# Nanobody substitutions against a bacterial stress responsive A/B barrel domain protein

The target, a bacterial stress responsive A/B barrel domain protein: MPATPSLRHVVLFAFKSDASQEAVDAVVADFGRLPAEIPVIAAYEWGTNVSPEGLNQGFTHCFTLTFASDADRDAYLVHPAHQRFVSTLGSCLERSLVVDYWTRP

The starting nanobody: EVQLVESGGGLVQPGRSLTLSCAASGFTFDKYIMGWYRQAPGKQRELVAAIRGDTTWYADSVKGRFTISRDNAKNSIYLQMNSLRPEDTALYYCARITYVGILLDYVWGQGTQVTVSS

In silico complex, binder last:
């Protein structure tokens, strides 16, 4: 059967130069707890930049979430666990970049 | 100037219903997350229900009993509260929630008291 399109929510983080490794690790751990707390997250993966081209523009961490629909993505955005997570980021996060797209065959 | 004005609170008996209203001025809420929060005595303020566009979210403690809705023409949101319980007693706040970059930014109303008591 043909696969139904999914919504990808791709999040890139650049951390402040003075952010401690402990603070960065806490952000990664906190993000990784969201799938258990927010059931509409259908898939979750993350990693750090290993591209050798030097084109990452300071973004070092990439988090990719999959949703079955844009309604599920919106439910994620308003969920209090997500809002709580976001509220903890301002002390160590320099920039974020977010791209949402529907998967193509 | 951005303002949120809540109304509709009061004293009600357990099992009864109440509707809260929040009128927004100084902005239109079509691109914002709007929410109802509550704060019981001695507790932290907690999100009860939220809406963005047609998407809604509810705290587990109120699912099936409370309904958030919006009226874009009146620039207002509502909270229909059915089957009220004493633990729903709280000061209820309307809020606009935005992301400024990665940070949360809130605009709060003054609050409206809901008291559920025999």
């Amino acid at each position: 059967m043909p696969a139904t399109p999914s919504l990808r929510h791709v999040v890139l983080f650049a951390f402040k130069s003075d952010a401690s490794q402990e603070a960065v690790d806490a952000v990664v751990a906190d993000f990784g707890r969201l799938p258990a707390e927010i059931p509409v997250i259908a898939a979750y993966e993350w990693g750090t930049n290993v591209s050798p081209e030097g084109l990452n523009q300071g973004f070092t961490h990439c988090f990719t979430l999959t949703f079955a629909s844009d309604a599920d993505r919106d439910a994620y955005l308003v969920h209090p666990a997500h809002q709580r997570f976001v509220s903890t980021l301002g002390s160590c996060l320099e920039r974020s970049l977010v791209v949402d797209y529907w998967t193509r065959p | 100037e951005v303002q949120l004005v809540e109304s509709g609170g009061g004293l009600v008996q357990p099992g009864r219903s109440l509707t809260l209203s929040c009128a927004a001025s100084g902005f239109t809420f079509d691109k914002y997350i709007m929410g109802w929060y509550r704060q019981a005595p001695g507790k932290q303020r907690e999100l009860v229900a939220a809406i963005r566009g047609d998407t809604t979210w509810y705290a587990d403690s109120v699912k099936g009993r409370f309904t958030i809705s919006r009226d874009n023409a009146k620039n207002s949101i509502y909270l229909q509260m059915n089957s009220l319980r004493p633990e729903d007693t709280a000061l209820y706040y309307c809020a606009r929630i935005t992301y400024v970059g990665i940070l949360l930014d809130y605009v709060w109303g003054q609050g409206t008291q809901v008291t559920v008591s025999s």

The site centred on a largely helical stretch of the target, from Asp74 to Leu89. Binder Ile33, Ala50, Thr55 and Trp57 gathered around target Val78 and its neighbours, while framework Tyr37 hydrogen-bonded to target Gln83. From the binder's CDR3 loop, Tyr99 and Leu104 met target Val86, and Ile102 reached a hydrophobic patch.

Numbering is sequential along each chain and follows no antibody scheme. All structures were predicted, and effects on binding were computed from a model's assessment of the interface, not measured.

## Isoleucine 102 to proline

This variant scored below the starting design. Binder Ile102 had rested against target Phe13, Leu89 and Leu93, whereas the proline variant could not be placed reliably. Lost hydrophobic contact or a stiffer backbone may have been costly in this version of the loop.

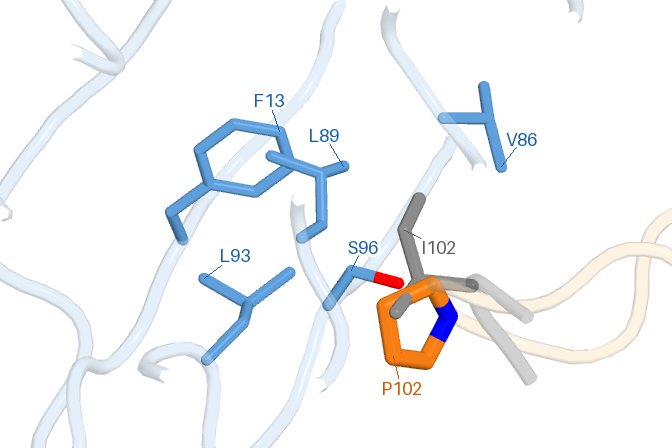
Isoleucine 102 to proline, with the old side chain gray, the new one orange, and target residues including Phe13, Leu89 and Leu93 blue. Each close-up shows one of several predicted models, with close polar atoms joined by dashes; the text counts only contacts that most of the models share.

## Threonine 55 to arginine, tryptophan 57 to methionine and leucine 104 to tryptophan

Together, these substitutions were predicted to weaken binding. The original residues had covered target Asp74 and Ala75, Val78 to Pro80, and Gln83 and Val86, respectively. No dependable complex emerged to show which change mattered.

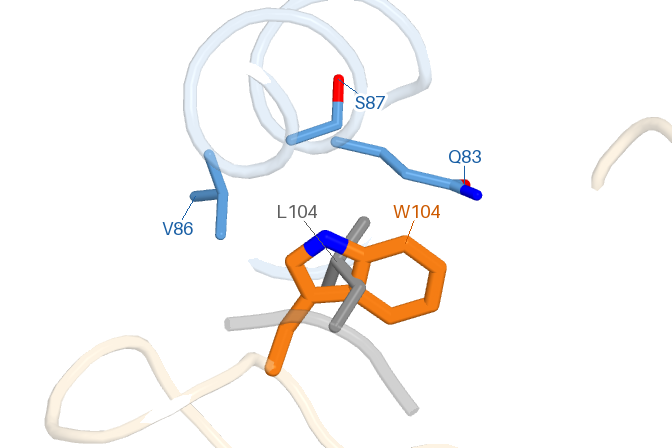
Leucine 104 to tryptophan beside target Gln83, Val86 and Ser87.

## Threonine 55 to valine, tryptophan 57 to glutamate and isoleucine 102 to proline

This combination also scored below the start. It repeated the proline and put a charge where binder Trp57 had covered target Val78, His79 and Pro80. Either could have hurt, but the binder's position was too uncertain to tell.

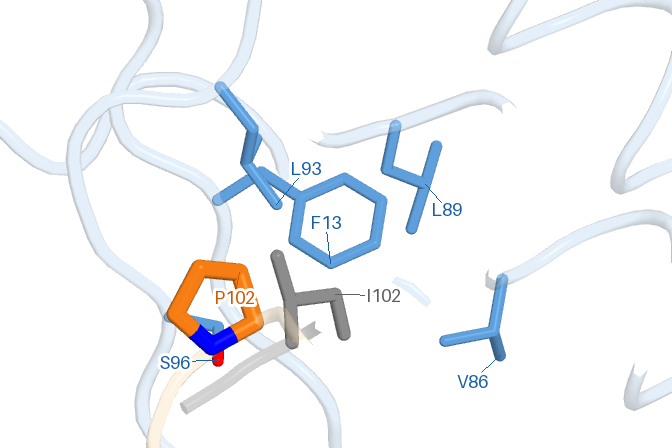
Isoleucine 102 to proline near target Phe13, Leu89 and Leu93.

## Alanine 50 to lysine, isoleucine 102 to methionine and leucine 103 to tyrosine

The variant was predicted to bind far more weakly. Binder Ala50 had sat against target Val78, where a long, charged lysine may fit poorly. The new contacts were unresolved, however, and the CDR3 substitutions could equally have been responsible.

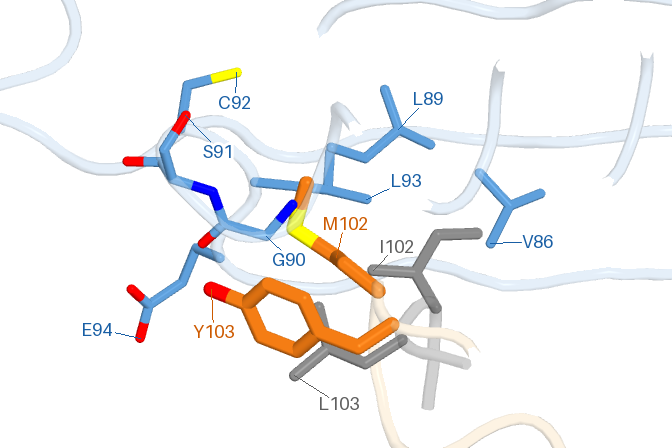
Isoleucine 102 to methionine and leucine 103 to tyrosine, laid onto the earlier design's pose near target Val86, Leu89, Gly90 and Leu93.

## Tyrosine 99 to asparagine

Predicted binding was essentially unchanged. Binder Tyr99 had hydrogen-bonded to target His82 and the Leu77 backbone, and packed against His82 and Val86. Asparagine made no lasting contact, although binder Ile102 gained one with target Val11, perhaps compensating. The start remained the working design.

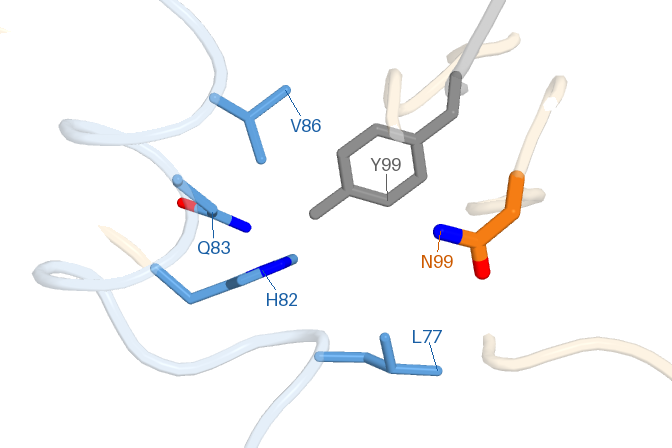
Tyrosine 99 to asparagine beside target Leu77, His82 and Val86.

## Leucine 104 to tyrosine

This variant scored about level with the working design and was not kept. Tyrosine retained leucine's contacts with target Gln83 and Val86 and added hydrogen bonds to His82 and the Leu77 backbone, while binder Trp57 lost target His79. Extra hydrogen bonds need not bring a net gain, since polar groups must shed water to form them.

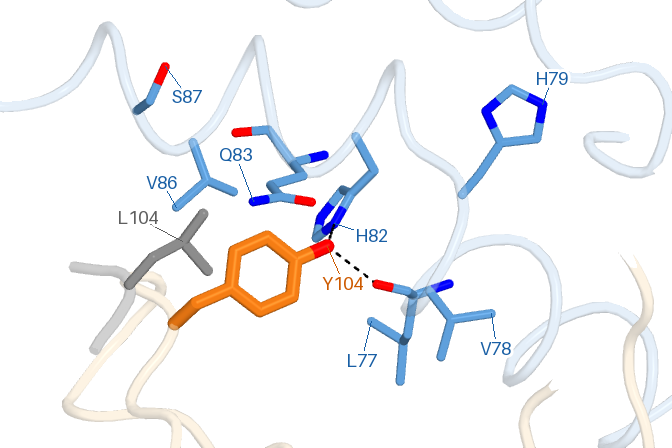
Leucine 104 to tyrosine among target Leu77, His82, Gln83 and Val86.

## Arginine 52 to leucine, isoleucine 102 to proline and leucine 103 to glycine

The variant was predicted to bind far more tightly and became the working design. In CDR2, Arg52 had only grazed target Asp74 and Leu77, whereas leucine packed against both and against Val78. Binder Ala50 and Trp57 gave up target Val78, and Trp57 also lost His79.

In CDR3, Pro102 touched target Leu93 and formed a backbone-to-backbone hydrogen bond with target Gly90, while the backbone of binder Gly101 bonded to target Ser96. Binder Gly103 made little contact, but its flexibility may have accommodated a proline that had scored poorly alone. The gain could be credited only to the three together.

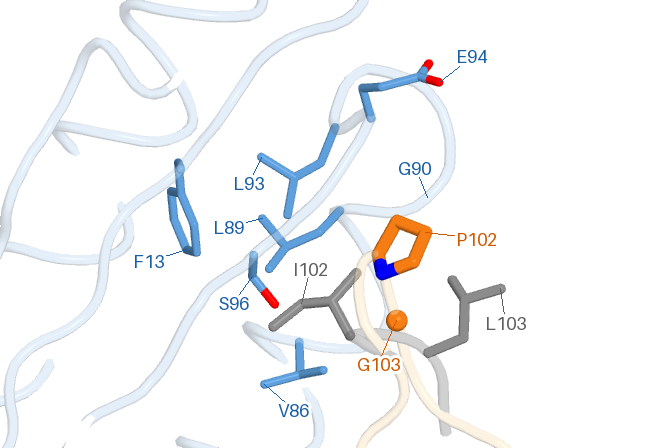
Isoleucine 102 to proline and leucine 103 to glycine near target Gly90, Leu93 and Ser96.

## Isoleucine 51 to valine, isoleucine 97 to valine and proline 102 to alanine

These substitutions left predicted binding about the same and were not carried forward. Both valines stayed peripheral, like the isoleucines before them, and binder Trp57 regained target Val78. Alanine preserved the contacts with target Gly90 and Leu93, suggesting that they did not require proline's ring.

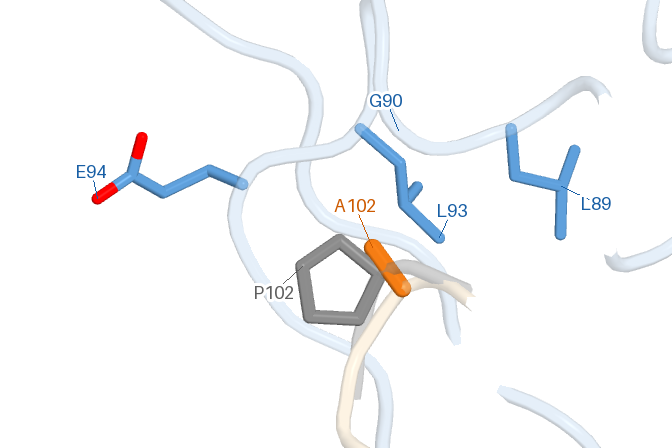
Proline 102 to alanine beside target Gly90 and Leu93.

## Isoleucine 51 to valine

Alone, this substitution made no appreciable difference to the score and was set aside. Either side chain merely brushed target Val78, so there was probably little to lose.

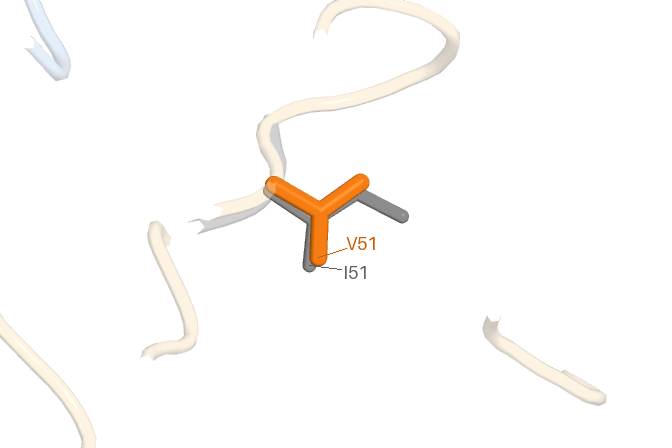
Isoleucine 51 to valine, with no target residue close enough to be drawn.

## Leucine 52 to phenylalanine, glycine 101 to lysine and leucine 104 to proline

This variant scored far below the working design. Binder Leu52 had fitted against target Asp74, Leu77 and Val78, Gly101 had bonded to target Ser96, and Leu104 had lain along target Gln83, Val86 and Ser87. Added bulk or a distorted CDR3 backbone could explain the drop, but no trustworthy arrangement emerged to distinguish them.

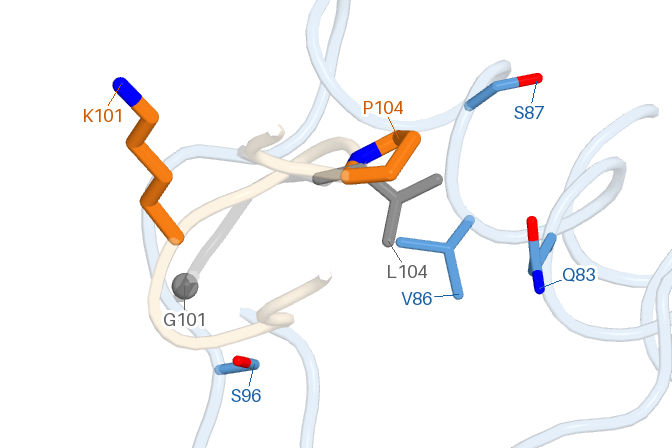
Leucine 104 to proline and glycine 101 to lysine near target Gln83, Val86, Ser87 and Ser96.

## Glycine 53 to arginine

The arginine variant scored above the working design and replaced it. Glycine had offered no stable contact from this CDR2 position, but arginine formed a salt bridge with target Asp74. That attraction apparently outweighed repulsion from nearby target Arg73.

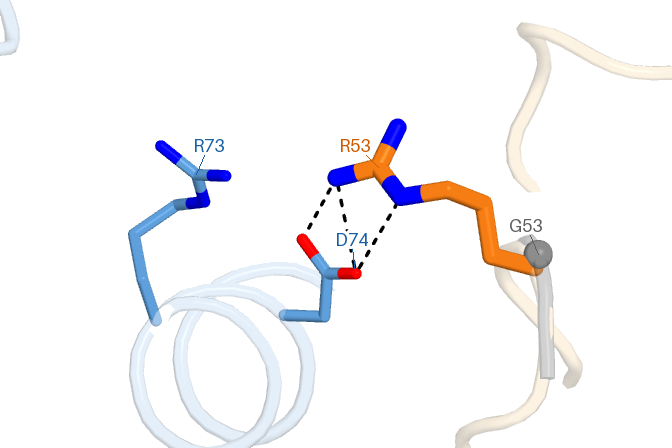
Glycine 53 to arginine beside target Arg73 and Asp74.

## Leucine 104 to methionine

Predicted binding held steady, and leucine was retained. Methionine covered the same target residues, Gln83, Val86 and Ser87, as might be expected of a flexible hydrophobic side chain of similar size.

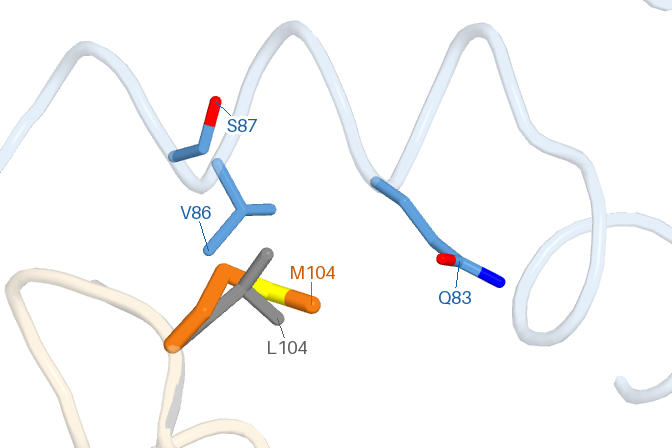
Leucine 104 to methionine beside target Gln83, Val86 and Ser87.

## Isoleucine 97 to leucine, tyrosine 99 to histidine and tyrosine 106 to glutamate

The combination was predicted to bind much more weakly. Binder Leu97 packed more closely against target Gln83, but His99 lost tyrosine's hydrogen bonds and only skimmed target Val86, and Glu106 lost a faint contact with target Gln83. The bonds from binder Tyr37 to target Gln83 and binder Pro102 to target Gly90 also vanished, suggesting a wider disturbance that could not be assigned to one substitution.

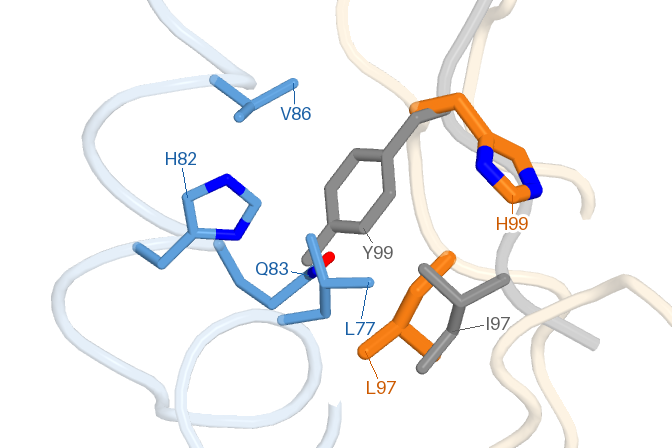
Tyrosine 99 to histidine and isoleucine 97 to leucine near target Leu77, His82, Gln83 and Val86.

## Leucine 104 to tyrosine in the later working design

This time the tyrosine variant scored far below the working design. Binder Tyr104 bonded to target His82 and lost Ser87, while binder Tyr99 lost its bonds to target His82 and Leu77 and bonded to Ser96 instead. The two tyrosines may have competed for one site, a conflict that the starting loop apparently tolerated better.

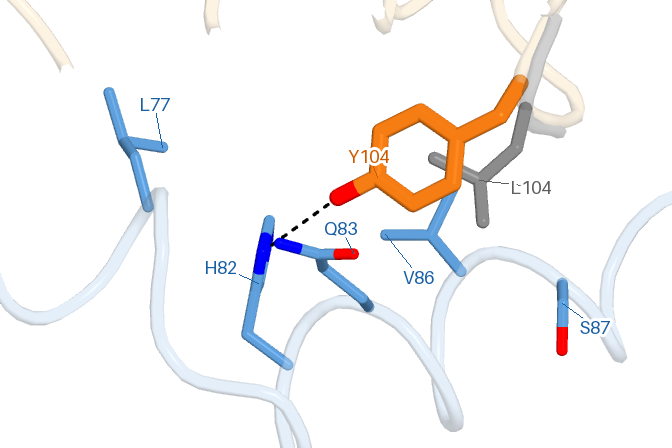
Leucine 104 to tyrosine among target Leu77, His82, Gln83, Val86 and Ser87.

## Tryptophan 57 to leucine

Much weaker binding was predicted for this variant. Binder Trp57 had rested on target Pro80, whereas leucine reached Val78 and His79 as well, so the contacts did not explain the loss.

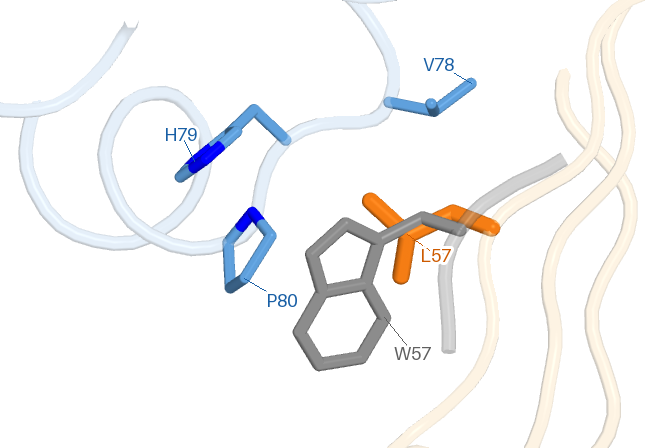
Tryptophan 57 to leucine beside target Val78, His79 and Pro80.

## Tyrosine 99 to asparagine, proline 102 to arginine and glycine 103 to asparagine

These substitutions scored far below the working design. They replaced the ring beside target His82 and the proline and glycine pair near target Gly90, and the binder's placement became uncertain. Asparagine 99 had been tolerated in the starting loop, but that did not establish that it was harmless here.

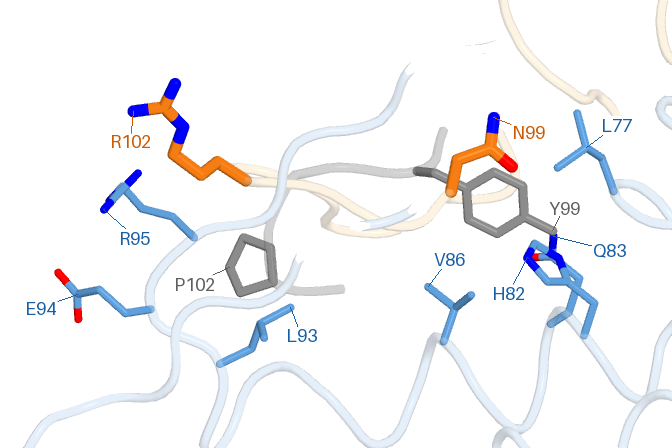
Tyrosine 99 to asparagine and proline 102 to arginine near target Leu77, His82, Val86 and Leu93.

## The final design and what the target wants

The best design combined arginine 52 to leucine, glycine 53 to arginine, isoleucine 102 to proline and leucine 103 to glycine. It was predicted to bind far more tightly than the start, with moderate confidence in the modelled interface.

The final nanobody: EVQLVESGGGLVQPGRSLTLSCAASGFTFDKYIMGWYRQAPGKQRELVAAILRDTTWYADSVKGRFTISRDNAKNSIYLQMNSLRPEDTALYYCARITYVGPGLDYVWGQGTQVTVSS

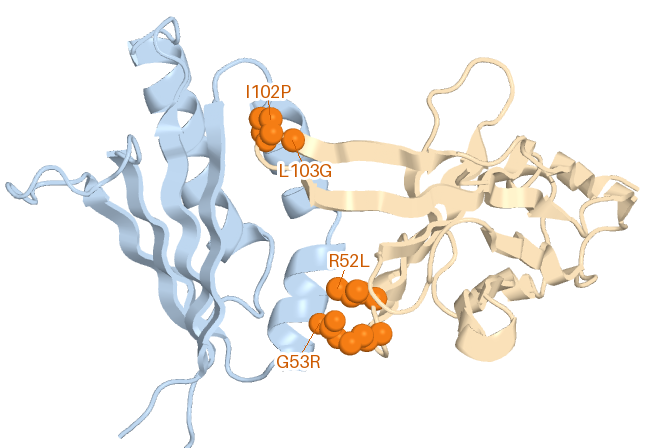
The final complex, with the target pale blue, the binder pale orange, and side chains that differ from the start as orange spheres.

In CDR2, the predictions favor hydrophobic leucine at 52 against target Leu77 and Val78, positively charged arginine at 53 beside target Asp74, and tryptophan over leucine at 57. In CDR3, they favor proline or alanine at 102 between two glycines, with backbone hydrogen bonds to target Gly90 and Ser96. That loop scored best with tyrosine at 99 bonding to target His82 and Leu77, and leucine or methionine at 104 against target Val86. Binder Ile33, Tyr37, Leu47 and Thr55 completed the interface, though none was tested alone.

The predictions argue against tyrosine at 104 in this loop, and against proline at 102 without its accompanying substitutions. Charged residues at 50, 57, 101, 102 or 106 also deserve caution, although they appeared only in combinations that scored lower.